# Mutating a nanobody against a Streptomyces TetR/AcrR regulator

The target is the C-terminal ligand-binding domain of a TetR/AcrR family transcriptional regulator from an unclassified Streptomyces. The site comprises an alanine-rich stretch of helix, the loop after it and the start of the next helix.

Target sequence: MLDIDIPDTGSLRGDLIALTEQVAALVTGVRTRAVVRALASGTGLADDELAALARDFFADRFAREQPVFARAAARGELPPGADPKLLLDLIAGAVWVRAVLRNEPVPPGFAAAVVDGVLPGTG

Starting binder, a 119-residue nanobody: QVQLVESGGGLVQPGGSLRLSCAASGSISSFVAIGWYRQAPGEQRESVASMTGDGEPVYADSVKGRFTISRDNAKNTVALQMNSLKPEDTAVYYCHAVVDEGGRWDQYWGQGTQVTVSS

Structure prediction before any mutation:
Amino acid sequence: MLDIDIPDTGSLRGDLIALTEQVAALVTGVRTRAVVRALASGTGLADDELAALARDFFADRFAREQPVFARAAARGELPPGADPKLLLDLIAGAVWVRAVLRNEPVPPGFAAAVVDGVLPGTG
Amino acid sequence: QVQLVESGGGLVQPGGSLRLSCAASGSISSFVAIGWYRQAPGEQRESVASMTGDGEPVYADSVKGRFTISRDNAKNTVALQMNSLKPEDTAVYYCHAVVDEGGRWDQYWGQGTQVTVSS
Repeated sequence: MLDIDIPDTGSLRGDLIALTEQVAALVTGVRTRAVVRALASGTGLADDELAALARDFFADRFAREQPVFARAAARGELPPGADPKLLLDLIAGAVWVRAVLRNEPVPPGFAAAVVDGVLPGTG
Repeated sequence: QVQLVESGGGLVQPGGSLRLSCAASGSISSFVAIGWYRQAPGEQRESVASMTGDGEPVYADSVKGRFTISRDNAKNTVALQMNSLKPEDTAVYYCHAVVDEGGRWDQYWGQGTQVTVSS
């Protein structure tokens, strides 16, 4: 349910848009948003098992997303000095600020706009 | 920190073959990717063939079926076998590596080796 399918669209841009859309779906989805937001808030719940799940979820997601960037590097699409963890933080962060902190809809085209904002050639 | 040294360039007739080699100072099995770019005069540098850490090759469309990338972890080298060469393949060929250095993926380049395909 909280699992993320790692995209392989043939381009870094397409893959990052797909990942951004999946993040948005998780944090806004009727069946997933409460669990995802609880995991993100970290500990403070009565159950150490949930804190361990949160750590495992986020660590596993990051490790599984690395192939997106390795394929991009092999295709010559990797920006100079790229920091994949930072890039993922930026795109996920934009979704969380919009959807969770401001509690606003994620409009059509938001994922593409975010990705274009963090990749070279958009500035 | 990573040094890359190319060899094997030269002059060859159309339809001929060349084998480029790249020696790396770091362990290539630990690189995110290693491979080859080329740059013809007045053009931008373009990716030719690359190999990720998993060993999966990626080729530019213009060279598929003619070029083969391979690596030798024991010799710490990556090679590009170039067959059925065309004048449009004339360029300086650069070895290129992507290395994960504490979360930043830094890129390293060799000095280049000239390949000239001419009658």

Numbering is sequential along each chain and follows no antibody scheme. All structures and binding outcomes here are computed predictions, not laboratory measurements.

At the start, binder Val32 and Thr52 rest against target Ala70, binder Ala33 and Val98 against target Ala73, and binder Ser50 and Val58 against target Ala74. The nanobody's third binding loop, CDR3, follows the target loop, with its Trp105 reaching both helices. Each trial mutates the incumbent, the best design so far.

## Trial 1: Gly103Phe

What happens when a CDR3 glycine becomes phenylalanine?

Predicted affinity falls with Gly103Phe, so the starting design stays. Gly103 grazes target Ala82, Asp83 and Pro84, whereas the mutant cannot be placed reliably. The binder loop may need glycine's small size or backbone freedom.

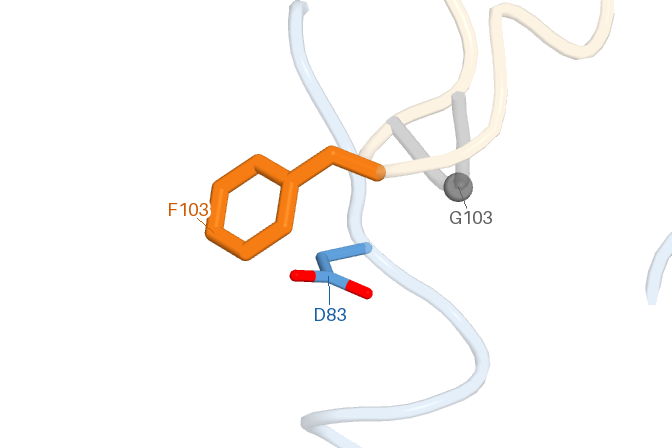
Gly103Phe near target Asp83, with the old side chain gray, the new one orange and target residues blue. In every panel, a dashed line is a polar contact in that particular model; the description keeps to bonds found in a majority of the models.

## Trial 2: Arg104Lys and Asp106Asn

How do two conservative CDR3 mutations fare together?

Arg104Lys with Asp106Asn leaves predicted affinity about level, and the pair is not kept. Arg104 lies against target Gly81, while Lys104 only brushes target Ala82 and Asp83. Asp106 skims target Gly81, but Asn106 has no consistent partner.

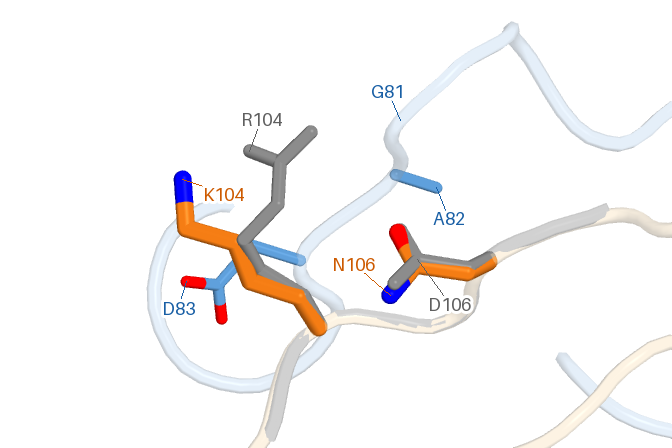
Arg104Lys and Asp106Asn with target Gly81, Ala82 and Asp83.

## Trial 3: Arg104Lys

What does the lysine do alone?

Arg104Lys raises predicted affinity and enters the incumbent. Arginine's packing against target Gly81 gives way to light contact with Gly81, Ala82 and Asp83, and binder Gln107 now meets target Pro80. A slimmer positive side chain may let CDR3 settle better. By comparison, Asp106Asn appears to cancel this gain in trial 2.

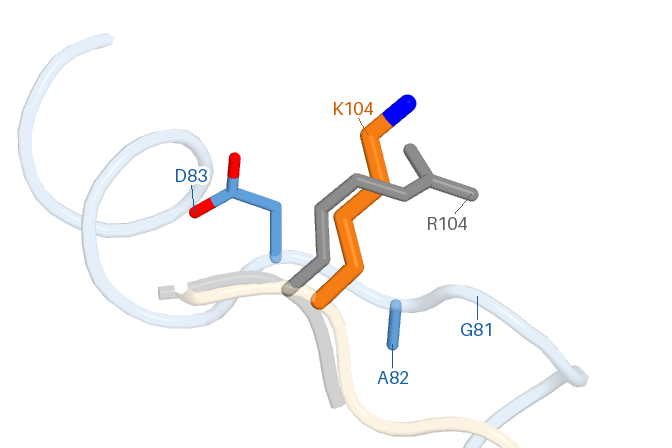
Arg104Lys with target Gly81, Ala82 and Asp83.

## Trial 4: Val58Ile and Gly103Arg

What follows from enlarging one residue in CDR2 and one in CDR3?

With Val58Ile and Gly103Arg, predicted affinity falls, and both are dropped. Ile58 adds target Arg71 and Arg75 to valine's contact with Ala74. Of glycine's three target neighbours, Arg103 grazes only Asp83. Binder Trp105 loses target Ala73 and binder Gln107 loses target Pro80, suggesting a disturbed CDR3, though neither mutation is isolated.

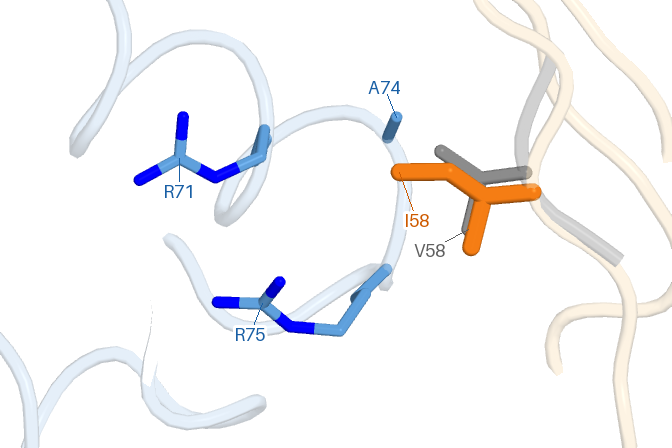
Val58Ile with target Arg71, Ala74 and Arg75.

## Trial 5: Val32Ala and Gln107Met

What if a CDR1 valine shrinks and a CDR3 amide turns nonpolar?

Predicted affinity falls sharply with Val32Ala and Gln107Met, so the incumbent stands. Val32 normally touches target Ala70, and Gln107 hydrogen-bonds to the backbone of target Leu78. The mutant has no dependable pose. Alanine offers less surface and methionine is a poor hydrogen-bonding partner, so either could be responsible.

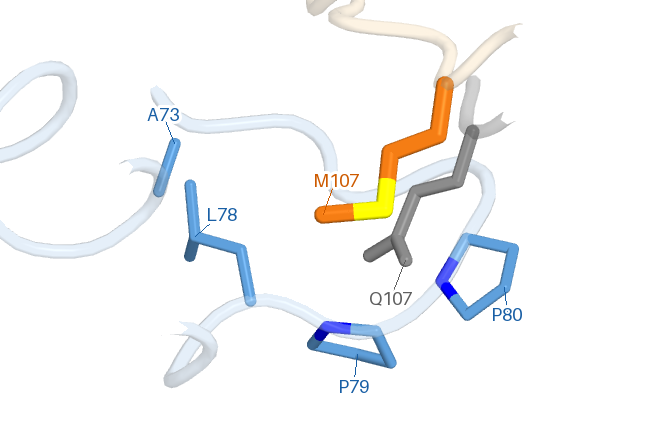
Gln107Met with target Ala73, Leu78, Pro79 and Pro80.

## Trial 6: Ser50Thr and Gly103Asp

How does the binder respond to an added methyl group and a negative charge?

Ser50Thr with Gly103Asp brings a large fall in predicted affinity and is discarded. Ser50 hydrogen-bonds to the backbone of target Ala74, and Gly103 lies beside target Asp83. Crowding at the first and charge repulsion at the second are plausible, but there is no reliable mutant pose to check.

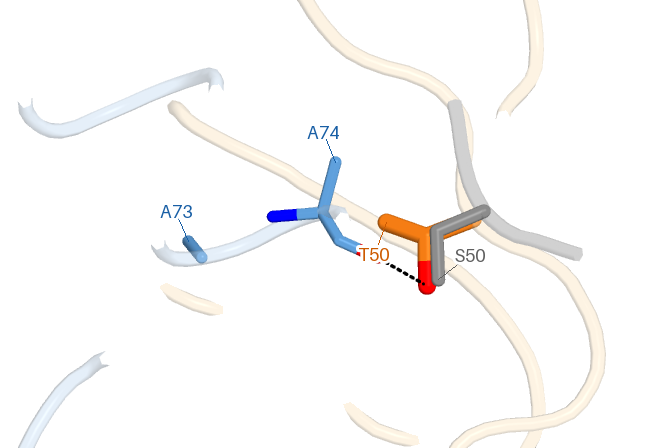
Ser50Thr with target Ala73 and Ala74.

## Trial 7: Val32Tyr

What does an aromatic ring do at binder position 32?

Val32Tyr lowers predicted affinity steeply and is rejected. Valine sits against target Ala70, while the tyrosine variant finds no convincing placement. Alanine lets a partner come close to the helix, probably leaving too little room for a ring.

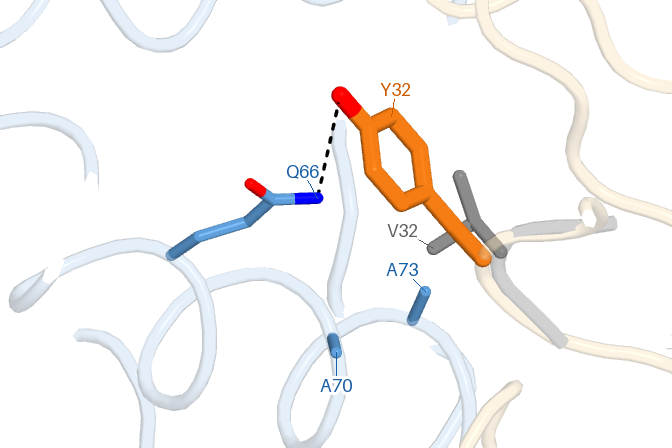
Val32Tyr with target Gln66, Ala70 and Ala73.

## Trial 8: Val58Phe and Gln107His

What about rings at binder positions 58 and 107?

Predicted affinity rises with Val58Phe and Gln107His, and both carry forward. Phe58 spreads from target Ala74 onto Arg71 and Arg75, whose long side chains offer packing surface. His107 keeps the hydrogen bond to target Leu78 and the Pro80 contact, adding Pro79. Either mutation may supply the gain, which comes despite binder Glu56 nearing the similarly charged target Asp8.

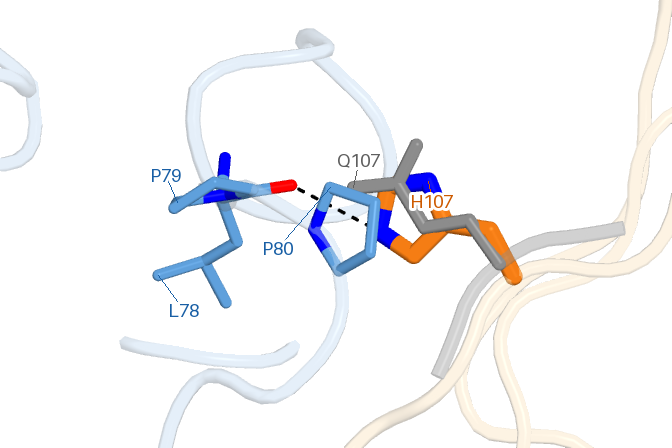
Gln107His with target Leu78, Pro79 and Pro80.

## Trial 9: Phe58Leu and Asp106Gln

What happens when leucine replaces that phenylalanine and CDR3 loses an acid?

Phe58Leu with Asp106Gln raises predicted affinity, giving a new incumbent. Leu58 retains only target Arg71, and Gln106 trades a hydrogen bond to target Gly81 for glancing contact with Pro80 and Gly81.

Binder Ala33 loses its packing and Ser50 its hydrogen bond, but the nanobody framework engages: its Tyr37 hydrogen-bonds to the backbone of target Ala74 and Gly76, and its Ser47 to that of Ala74. These bonds may explain the rise, which cannot be assigned to one mutation.

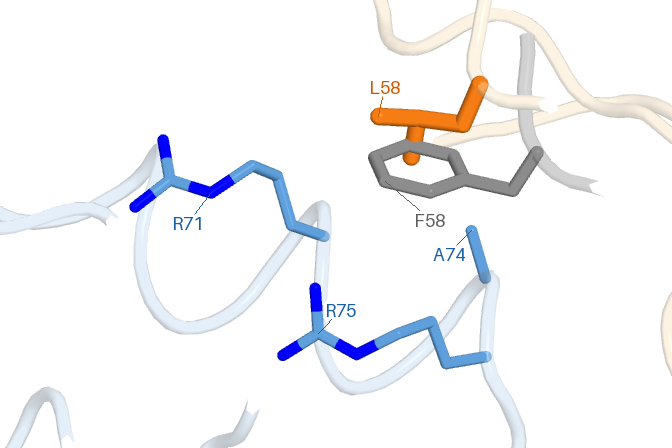
Phe58Leu with target Arg71, Ala74 and Arg75.

## Trial 10: Gly103Tyr and His107Tyr

How do two new tyrosines fare in CDR3?

Gly103Tyr and His107Tyr send predicted affinity far down, and neither is kept. In the incumbent, Gly103 skims target residues 82 to 84, and His107 engages target Leu78 and Pro80. No trustworthy pose emerges for the mutant, and added bulk at either position could be the cause.

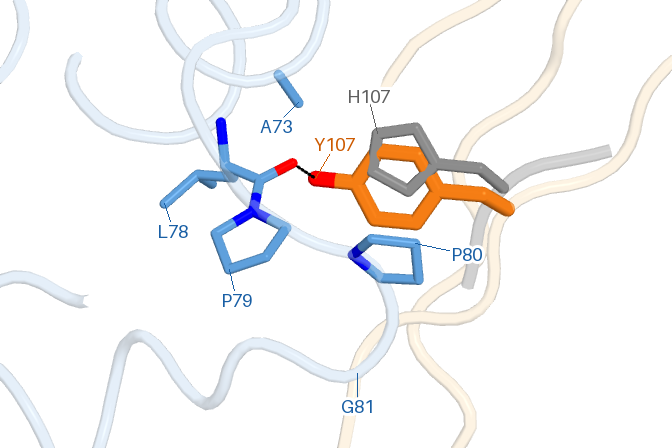
His107Tyr with target Ala73 and Leu78 through Gly81.

## Trial 11: Thr52Ser

What is the effect of removing one methyl group from CDR2?

Predicted affinity falls a long way with Thr52Ser, so threonine stays. Thr52 contacts target Ala70 and Arg71, but serine reaches only Ala70. The framework hydrogen bonds vanish, and a new salt bridge from binder Lys104 to target Asp83 does not compensate. The methyl may help set the binder's angle on the helix.

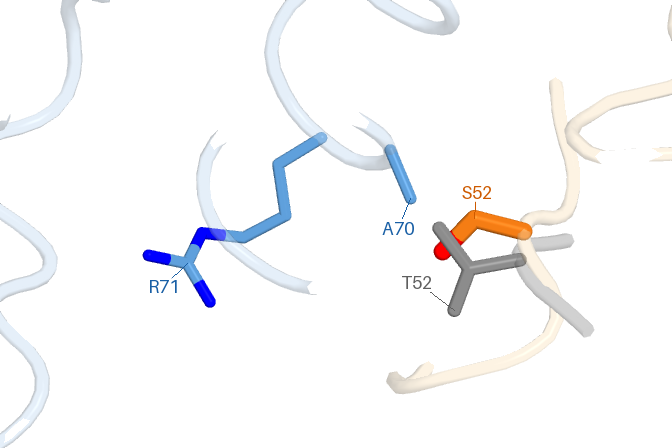
Thr52Ser with target Ala70 and Arg71.

## Trial 12: Trp105Tyr

What happens with a smaller aromatic residue in the middle of CDR3?

Trp105Tyr leaves predicted affinity essentially unchanged, and the incumbent keeps tryptophan. Tyrosine gives up target Gln66 and Ala70 but still meets Phe69, Ala73, Leu78 and Pro84. Its backbone hydrogen bonds with target Gly81 and Ala82 persist. One ring seems enough for this hydrophobic patch.

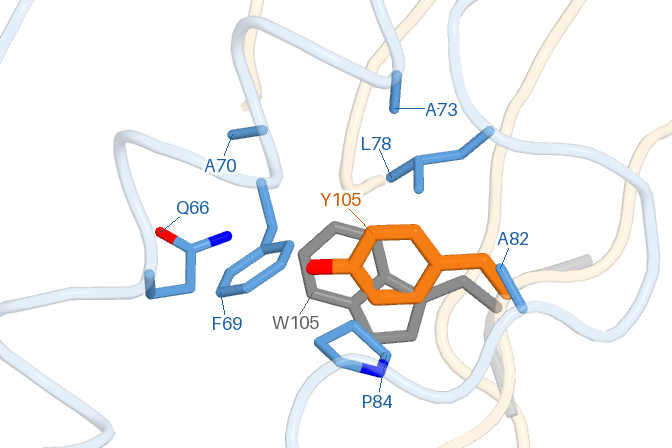
Trp105Tyr with target residues including Phe69, Ala73, Leu78 and Pro84.

## Trial 13: His107Ser

How does a small polar residue do at binder position 107?

His107Ser lowers predicted affinity and is set aside. Serine still touches target Pro80 but lacks histidine's hydrogen bond to target Leu78, probably because it is too short. That loss may contribute, as may the lost bond from binder Tyr37 to target Ala74.

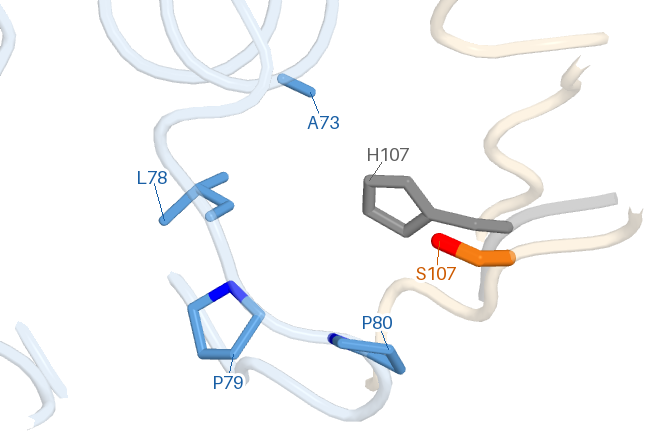
His107Ser with target Ala73, Leu78, Pro79 and Pro80.

## Trial 14: Ser50Arg and Val98Ser

What comes of placing arginine and serine opposite the target helix?

With Ser50Arg and Val98Ser, predicted affinity falls heavily, and the incumbent holds. Ser50 grazes target Ala74 and Val98 rests on target Ala73, whereas the mutant has no clear placement. Arginine may crowd the helix, or serine may sacrifice useful nonpolar contact.

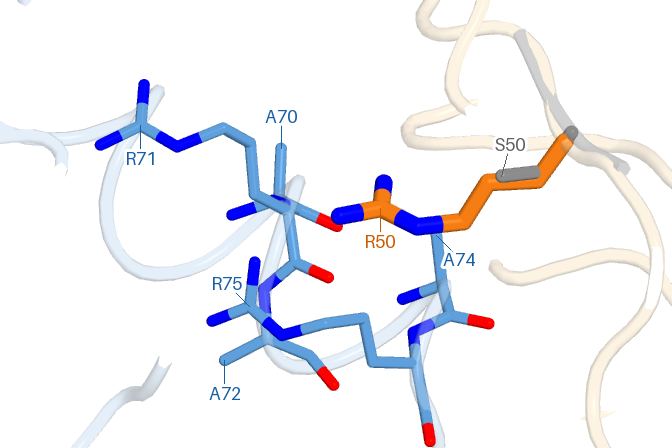
Ser50Arg laid onto the earlier design's pose, with target Ala70, Arg71, Ala72, Ala74 and Arg75.

## Trial 15: Leu58Ile and Gly103Pro

What do a leucine isomer and a proline do together?

Leu58Ile with Gly103Pro cuts predicted affinity greatly and is not adopted. Ile58 adds target Ala74 and Arg75 to Arg71, and Pro103 keeps glycine's light contacts. However, binder Tyr37 loses both hydrogen bonds. Either isoleucine's branching or proline's rigid backbone might shift the binder.

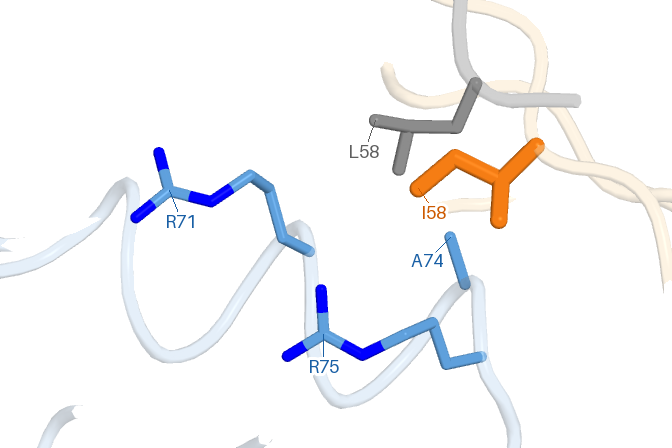
Leu58Ile with target Arg71, Ala74 and Arg75.

## Trial 16: Gly103Thr and Trp105Gly

What if CDR3 gains one side chain and loses another?

Predicted affinity falls steeply with Gly103Thr and Trp105Gly, and both are dropped. The mutant lacks a credible pose. Glycine cannot cover target Phe69, Leu78 and Pro84 as tryptophan does, a likely cost, although threonine beside target Asp83 may also matter.

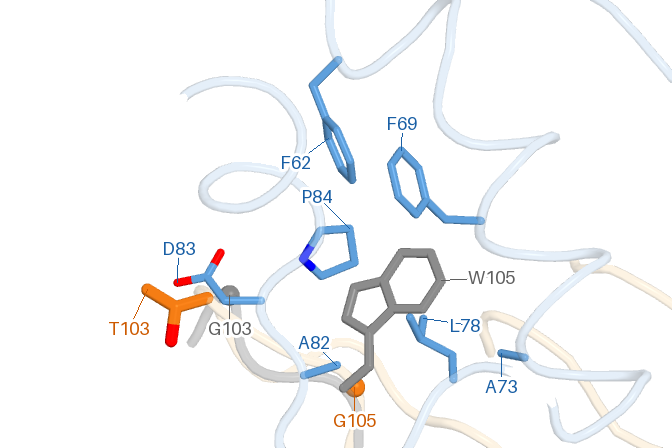
Trp105Gly and Gly103Thr laid onto the earlier design's pose, with target residues including Phe69, Leu78, Asp83 and Pro84.

## Trial 17: His107Tyr

What does tyrosine at binder position 107 do alone?

His107Tyr produces a large fall in predicted affinity, so histidine remains. Tyrosine preserves the bond to target Leu78 and the packing against Pro80, so the contacts do not explain the result. This mutation alone could account for trial 10.

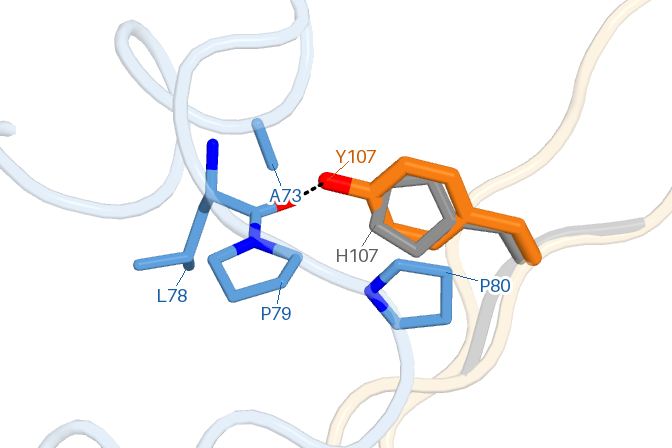
His107Tyr with target Ala73, Leu78, Pro79 and Pro80.

## Trial 18: Val32Met and Ser50Phe

How do larger hydrophobic residues fare in CDR1 and CDR2?

Val32Met with Ser50Phe lowers predicted affinity sharply, leaving the incumbent in place. Val32 meets target Ala70 and Ser50 brushes target Ala74, but the mutant cannot be positioned with confidence. Either replacement may be too bulky so near the helix.

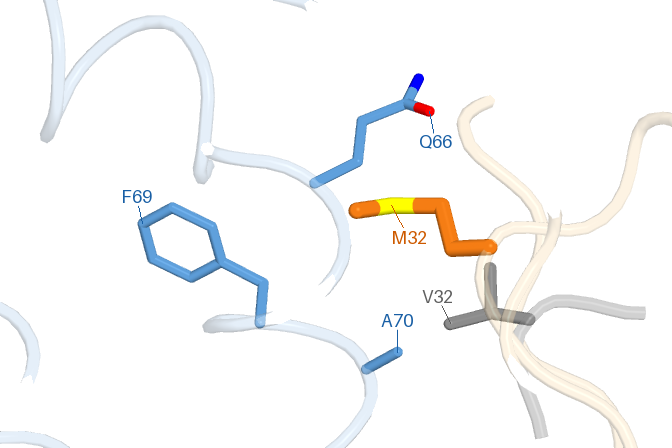
Val32Met with target Gln66, Phe69 and Ala70.

## The resulting design

The best design overall comes from trial 9: QVQLVESGGGLVQPGGSLRLSCAASGSISSFVAIGWYRQAPGEQRESVASMTGDGEPLYADSVKGRFTISRDNAKNTVALQMNSLKPEDTAVYYCHAVVDEGGKWQHYWGQGTQVTVSS

It carries Val58Leu, Arg104Lys, Asp106Gln and Gln107His. Its predicted affinity is far above the starting design's, and its interface is modelled with moderate confidence.

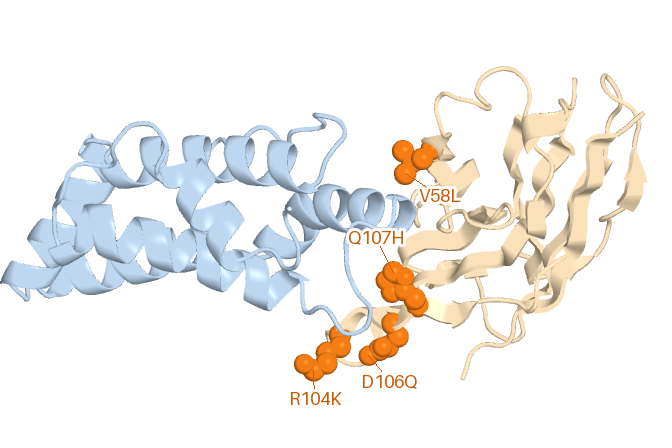
The final complex, with the target pale blue, the binder pale orange and side chains that differ from the start as orange spheres.

## What this target wants from a binder

Against the target helix, the predictions favor compact binder side chains: Val32 and Thr52 on target Ala70, Val98 on target Ala73 and Leu58 on target Arg71. The hydroxyl-bearing framework residues Tyr37 and Ser47 suit the target backbone where the helix ends.

In CDR3, they favor tryptophan or tyrosine at 105, covering target Phe69, Leu78 and Pro84 while pairing with the target loop's backbone. Binder position 107 appears to suit a medium-sized hydrogen-bonding residue, such as histidine, that reaches target Leu78. Lysine is preferred to arginine at 104, while Leu58 and Gln106 are supported only as a pair.

The predictions argue against tyrosine at binder positions 32 and 107, and serine at 52 and 107. They also favor leaving binder Gly103 and Ser50 alone: every variant altering them does worse, although only Gly103Phe is tested singly.